The starting design is a nanobody that sits against a helix of a Brachyspira type II toxin-antitoxin system RelE/ParE family toxin and reaches onto the neighbouring strands. Every structure and effect described here comes from a structure prediction model, and none from a binding experiment.

Target sequence: MNIEFYKNSNGKEPVKDFIDSLSSDNKKLFSAKILTVSKLLQKDIISRELFKKISEDIWEIRFKNIRVFVFIKNYNMYLLHAIIKKRDDIPKRDLNLAIKRAKEIKDYIK

Starting nanobody: QVQLVESGGGLVQAGGSLRLSCAASGSIFNILGMGWYRQAPGKQRELVAAILFLDVLDYADSVKGRFTLSRDNAKNTVYLQMNSLKPEDTAVYYCNVYSNGDYWGQGTQVTVSS

This is the structural model for those sequences.
Amino acid sequence: MNIEFYKNSNGKEPVKDFIDSLSSDNKKLFSAKILTVSKLLQKDIISRELFKKISEDIWEIRFKNIRVFVFIKNYNMYLLHAIIKKRDDIPKRDLNLAIKRAKEIKDYIK
Amino acid sequence: QVQLVESGGGLVQAGGSLRLSCAASGSIFNILGMGWYRQAPGKQRELVAAILFLDVLDYADSVKGRFTLSRDNAKNTVYLQMNSLKPEDTAVYYCNVYSNGDYWGQGTQVTVSS
Repeated sequence: MNIEFYKNSNGKEPVKDFIDSLSSDNKKLFSAKILTVSKLLQKDIISRELFKKISEDIWEIRFKNIRVFVFIKNYNMYLLHAIIKKRDDIPKRDLNLAIKRAKEIKDYIK
Repeated sequence: QVQLVESGGGLVQAGGSLRLSCAASGSIFNILGMGWYRQAPGKQRELVAAILFLDVLDYADSVKGRFTLSRDNAKNTVYLQMNSLKPEDTAVYYCNVYSNGDYWGQGTQVTVSS
């Protein structure tokens, strides 16, 4: 499973910038979580405890108060958007942003 | 195809040191993790030390302060400096590289005598 960062038209990678802002402990836990998820997906193991489906090909990875939206296609995991959030509610703005970024990638890779 | 070549294992007295080396060759893209796991007889394989996604270092609690992981990006090589070795460190040590696949070395024996 390959991991790719969404890149905007200016060449910036919002999820990478988000991760760079985390404490050392949170970066460690995030990195470990992403690797665990990647290995499970490579074995076709899907767990509702690790993933929440948002729409077709778009998933939410949960890690403490962090939510990471990903687009998964053809053995690639694209990190779309990440937020720090209270339990439960994802703002509609953040959900729509993840969907928009997934569409941009889908159009680019056909 | 990725190949991992491990070296540096052996027999050492308690309190001694060893340096493990793991060189990765072949078509490697997007390295997400590299490091060392170990397995003692009758036990499950456990993490020792790894460089994770975004160059984050992760050490098992049992080796913190004694083992140091480093790498040479130009050679795709990871090193494990093991100091203040204890008999409980005795195990087969496996190199792991996770990238476009999950690759494992053949293992190198580390034996620490009293």

In the binder's CDR2 loop, Leu52, Phe53 and Leu54 cover a largely nonpolar patch that includes target Ile3, Phe5, Ile19 and Phe30, while binder Asp58 forms a salt bridge with target Lys28. Leu32 of CDR1 and Tyr98 of CDR3 both rest on target Leu35. Each mutant is compared with the template, the best design so far.

The first mutant changes binder Leu54 to Met. The leucine lies against target Phe5 and Ile19. This is predicted to strengthen binding, and Met54 enters the template. Methionine keeps both contacts and adds target Lys16, probably because its longer, flexible chain reaches further across the patch.

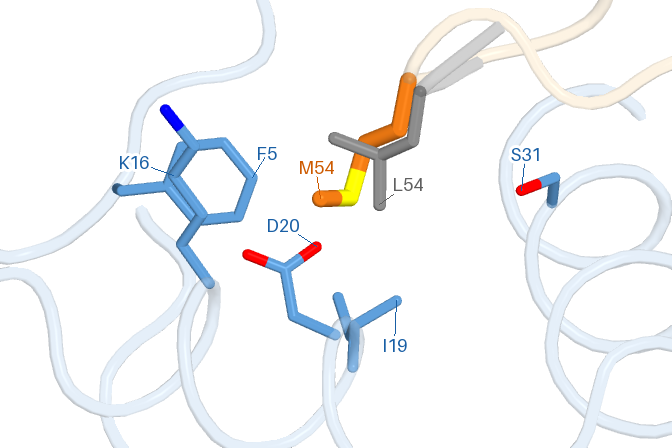
Leu54 to Met, with the old side chain gray, the new one orange, and target residues including Phe5, Lys16 and Ile19 blue. Throughout, dashed lines are the polar contacts of just the one model drawn; the discussion ignores those that don't recur across predictions.

Next is binder Phe53 to Ser. The ring nestles among target Ile3, Phe5, Phe30, Ser31, Ile34 and Leu79, and the backbone hydrogen-bonds to Ser31. By the model, the mutant is far less likely to bind, so Phe53 stays. No reliable complex emerges, which suggests that a small polar side chain leaves too much of this hydrophobic pocket empty.

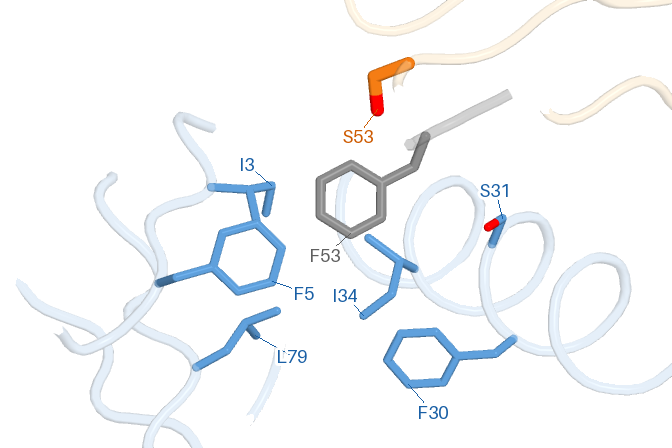
Phe53 to Ser, laid onto the template's pose, among target Ile3, Phe5, Phe30 and Ile34.

Binder Tyr98 to Asp replaces a ring that lies along target Leu35, Ser38 and Lys39 and hydrogen-bonds to Gln42 and the Ser38 backbone. Predicted binding is about the same, and the template keeps tyrosine. Aspartate still touches Leu35, hydrogen-bonds to Ser38 and forms a salt bridge with Lys39. Elsewhere, binder Leu32 meets target Ile34, and binder Asn96 and Ser99 gain hydrogen bonds to target Lys39 and Met1, respectively. These gains may offset the lost ring.

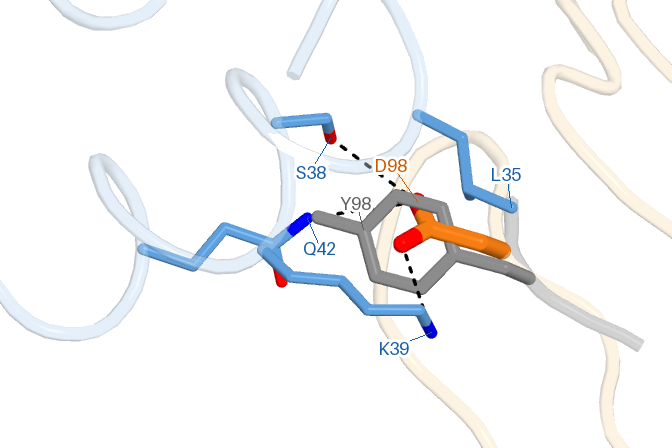
Tyr98 to Asp beside target Leu35, Ser38, Lys39 and Gln42.

Further along CDR3, Asp102 to Leu alters a residue that only grazes target Lys39. The substitution is expected to hurt badly and is dropped. The model cannot place this binder with confidence. So slight a contact hardly explains the loss, though the negative charge may attract the lysine from a distance.

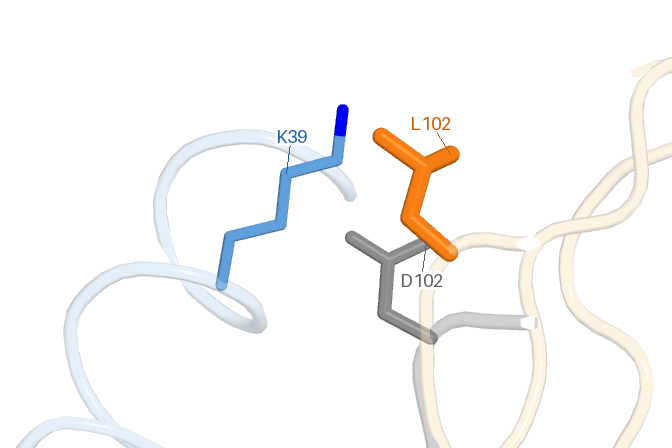
Asp102 to Leu near target Lys39.

Binder Asp102 to Ser puts a small polar group at the same spot on the fringe of target Lys39. It is predicted to weaken binding, and Asp102 remains. The pose is again uncertain. Since serine costs less than leucine, both polarity and charge may matter here.

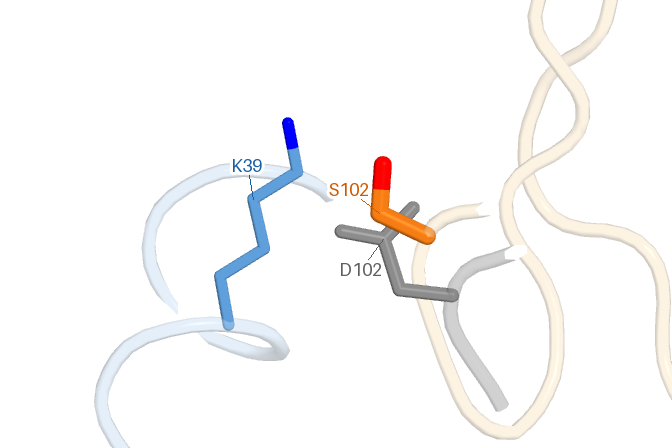
Asp102 to Ser near target Lys39.

Binder Tyr98 to Lys returns to the ring beside target Leu35, Ser38, Lys39 and Gln42. The model finds this mutant much less likely to bind, and it is set aside. It has no dependable pose. Because aspartate is tolerated here, repulsion from target Lys39 is a plausible cause.

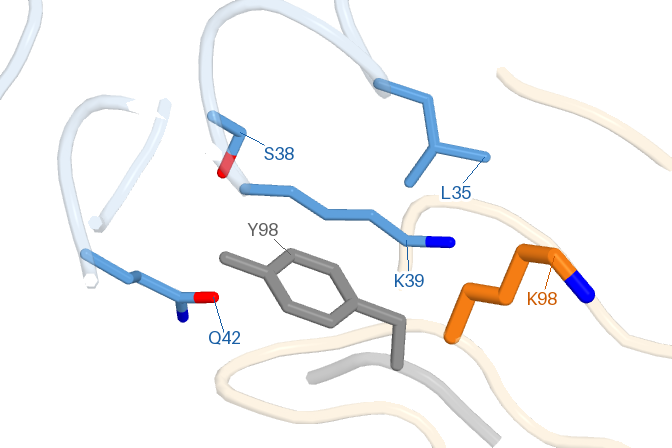
Tyr98 to Lys beside target Leu35, Ser38, Lys39 and Gln42.

In CDR2, Met54 to Glu exchanges the side chain resting on target Phe5, Lys16 and Ile19 for an acid of similar length. This is predicted to weaken binding sharply, so Met54 stays. No convincing complex forms in the model. Burying a charge against Phe5 and Ile19 probably costs more than Lys16 could repay, and target Asp20 is also nearby.

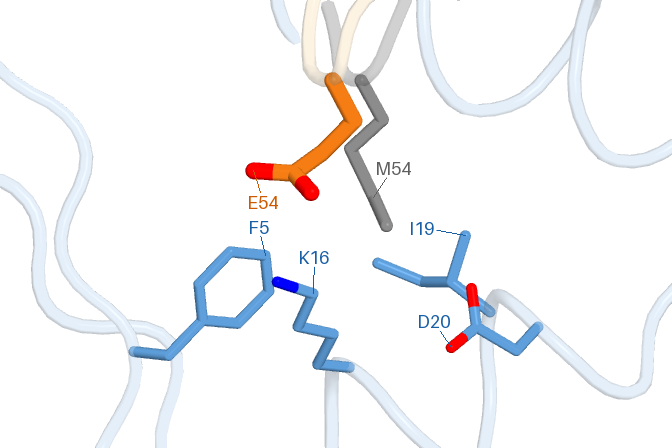
Met54 to Glu with target Phe5, Lys16, Ile19 and Asp20.

Binder Met54 to Asn offers a neutral amide to the same target residues, Phe5, Lys16 and Ile19. It is expected to hurt greatly, and the template is unchanged. The binder's placement is unresolved even without a charge, which suggests that the site needs a nonpolar side chain.

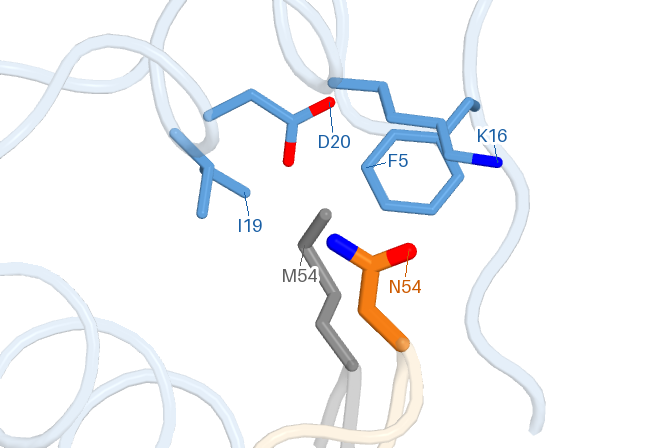
Met54 to Asn with target Phe5, Lys16, Ile19 and Asp20.

Ser99 to Thr adds a methyl group to a CDR3 residue with no consistent target contact. The mutant is more likely to bind, by the model, and becomes the template. Threonine just brushes target Met1, while binder Phe53 loses contact with target Leu79. These changes do not explain the gain.

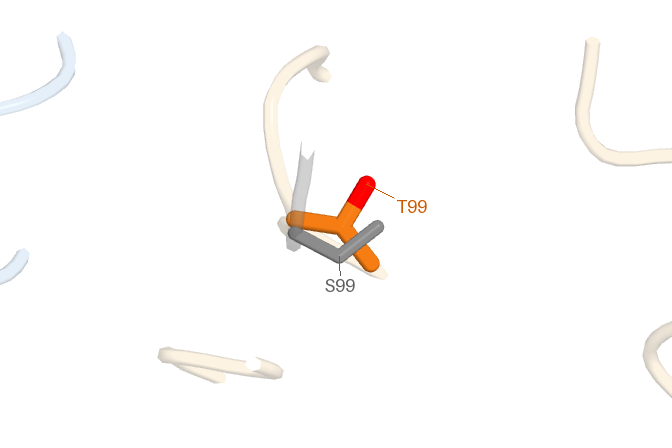
Ser99 to Thr, with no target residue close enough to draw.

Binder Tyr98 to Leu puts an aliphatic side chain where the ring touches target Leu35, Ser38 and Lys39 and hydrogen-bonds to Ser38 and Gln42. It is predicted to weaken binding greatly, and Tyr98 is retained. Leucine holds only Leu35. Contacts shift elsewhere too: binder Phe53 trades target Phe30 for Leu35 and Leu79, and binder Asn30 loses its hydrogen bond to target Asn2. Unlike tyrosine and aspartate, leucine seems unable to engage the polar stretch of this helix.

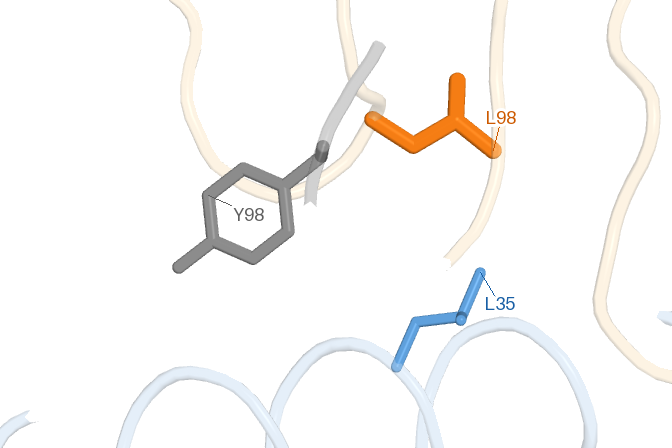
Tyr98 to Leu beside target Leu35, with the old binder laid onto the new pose.

Binder Thr99 to Met lengthens the residue that skims target Met1. This is expected to hurt and is not kept. Methionine makes only the same glancing contact, although binder Phe53 and Met54 pick up target Leu79 and Lys16, respectively. The contacts give no clear reason for the decline.

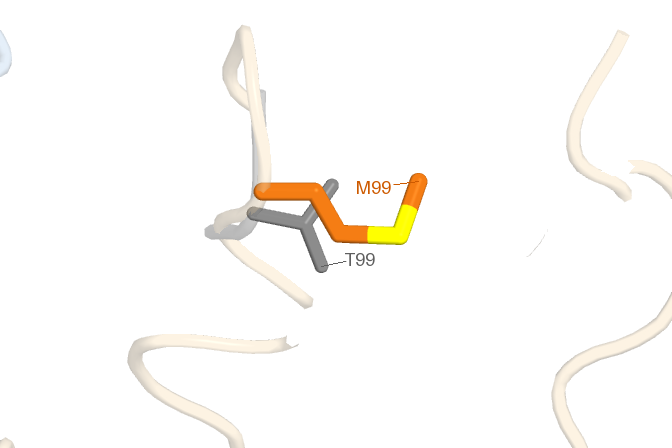
Thr99 to Met, with no target residue within drawing range.

Binder Thr99 to Ala shortens that same residue at the edge of target Met1. The substitution is expected to help, and Ala99 is carried forward. Alanine still scarcely meets Met1, while binder Asn30 loses its hydrogen bond to target Asn2 and binder Phe53 stops packing against target Ser31. The benefit may lie in the loop's own shape, since no new contact accounts for it.

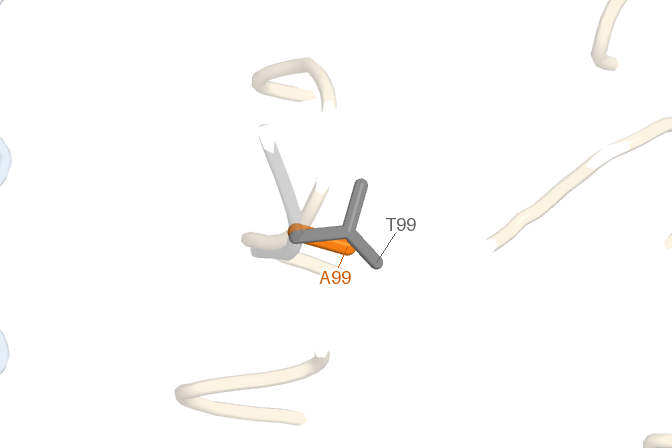
Thr99 to Ala, with no target residue near enough to show.

Asn100 to Asp introduces a charge at the next CDR3 position, which has no lasting contact with the target. By the model, binding becomes far less likely, so Asn100 stays. The mutant does gain hydrogen bonds, from its backbone at this position to target Gln42 and from binder Tyr98 to the backbone of target Lys39, which leaves the loss unexplained.

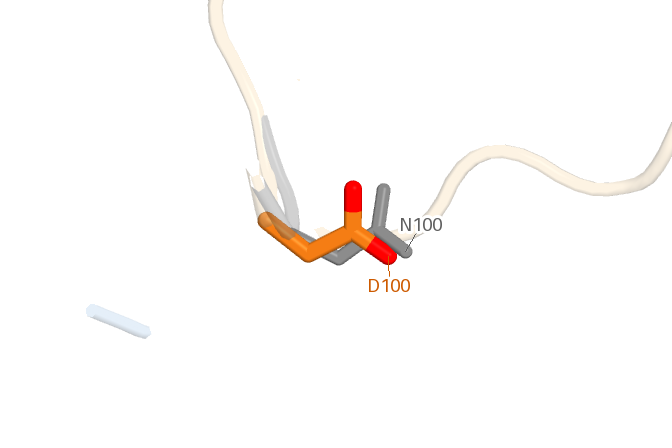
Asn100 to Asp, with no target residue close enough to draw.

In CDR1, Gly33 to Ser adds a side chain where the binder makes no regular contact. It is predicted to strengthen binding and joins the template. Serine settles against target Leu35, while binder Leu32 lets go of target Ile3 and binder Tyr98 loses its hydrogen bond to target Gln42. Filling a small gap or stiffening the backbone may outweigh those losses.

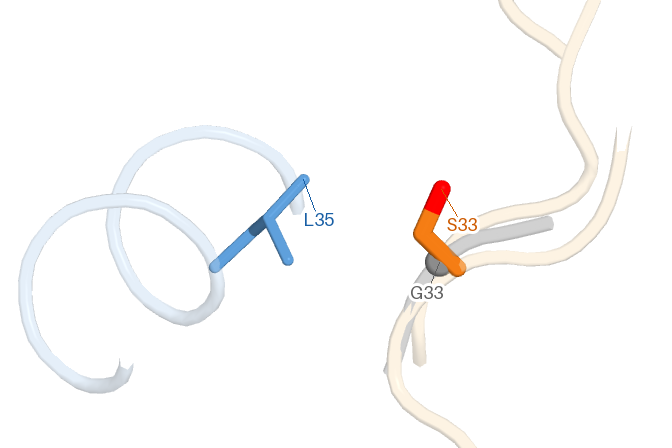
Gly33 to Ser beside target Leu35.

Binder Leu52 to Asn changes the residue lying over target Ser31 and Ala32. This is expected to hurt severely, and leucine is kept. The model finds no trustworthy arrangement for the mutant. Those small residues probably leave a flat spot on the helix that suits a nonpolar group better than an amide needing hydrogen-bond partners.

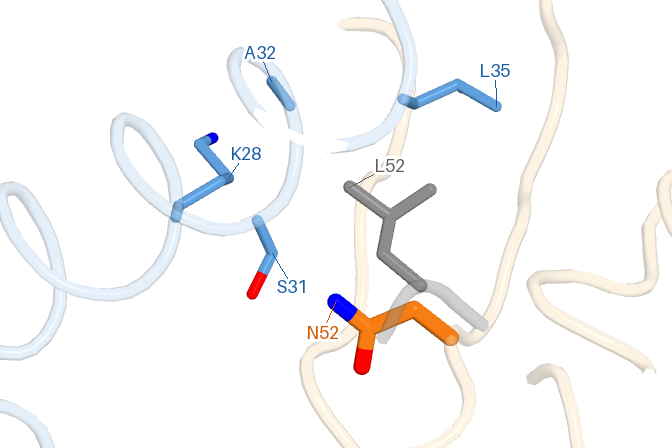
Leu52 to Asn, laid onto the template's pose, near target Lys28, Ser31, Ala32 and Leu35.

Binder Phe53 to Tyr adds a hydroxyl to the ring held by target Ile3, Phe5, Phe30 and Ile34. It is predicted to weaken binding substantially and is discarded. Tyrosine keeps the backbone hydrogen bond to target Ser31 and most of the packing, but loses Ile34, which binder Leu32 now touches. The pocket may have neither room nor a partner for the hydroxyl.

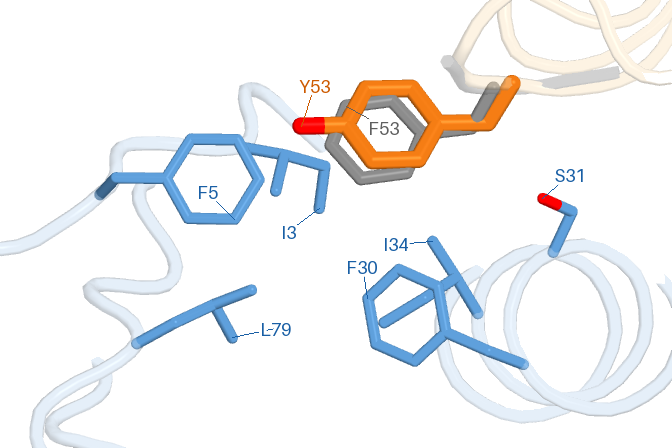
Phe53 to Tyr among target Ile3, Phe5, Phe30 and Ile34.

The best design combines Leu54 to Met, Ser99 to Ala (by way of Thr) and Gly33 to Ser. By the model, it is far more likely to bind than the starting nanobody, and its interface is predicted with confidence.

Final nanobody: QVQLVESGGGLVQAGGSLRLSCAASGSIFNILSMGWYRQAPGKQRELVAAILFMDVLDYADSVKGRFTLSRDNAKNTVYLQMNSLKPEDTAVYYCNVYANGDYWGQGTQVTVSS

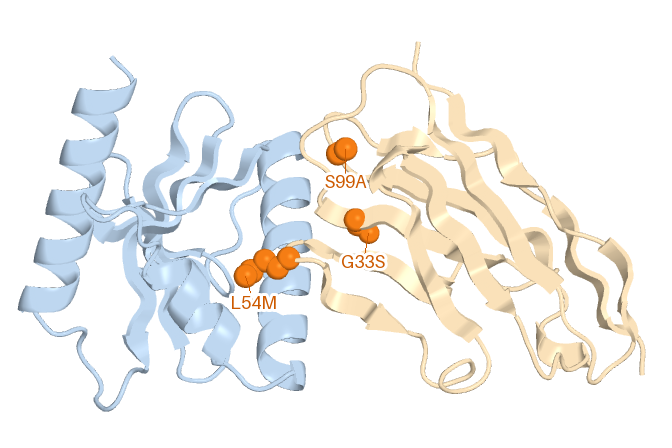
The final complex, with the target pale blue, the binder pale orange and the side chains that differ from the start as orange spheres.

Against this target, the predictions favor a hydrophobic CDR2: leucine at binder position 52 over target Ser31 and Ala32, phenylalanine at 53 in the pocket, and methionine at 54, which ends up against target Phe5, Ile19 and Phe30. Every polar replacement tried at these positions fares much worse, even a single added hydroxyl. Binder Val56 and Asp58 flank this core at target Lys28, though neither is varied.

Around target Leu35, the model prefers serine to glycine at binder position 33. At binder position 98 it accepts tyrosine, which finishes against target Leu35 and Lys39 without its earlier hydrogen bonds, and rates aspartate about equally in an earlier template. Lysine and leucine are the ones to avoid there. In the rest of CDR3, the predictions favor a small alanine at 99, neutral asparagine over aspartate at 100, and an acid at 102, even though these residues hardly touch the target.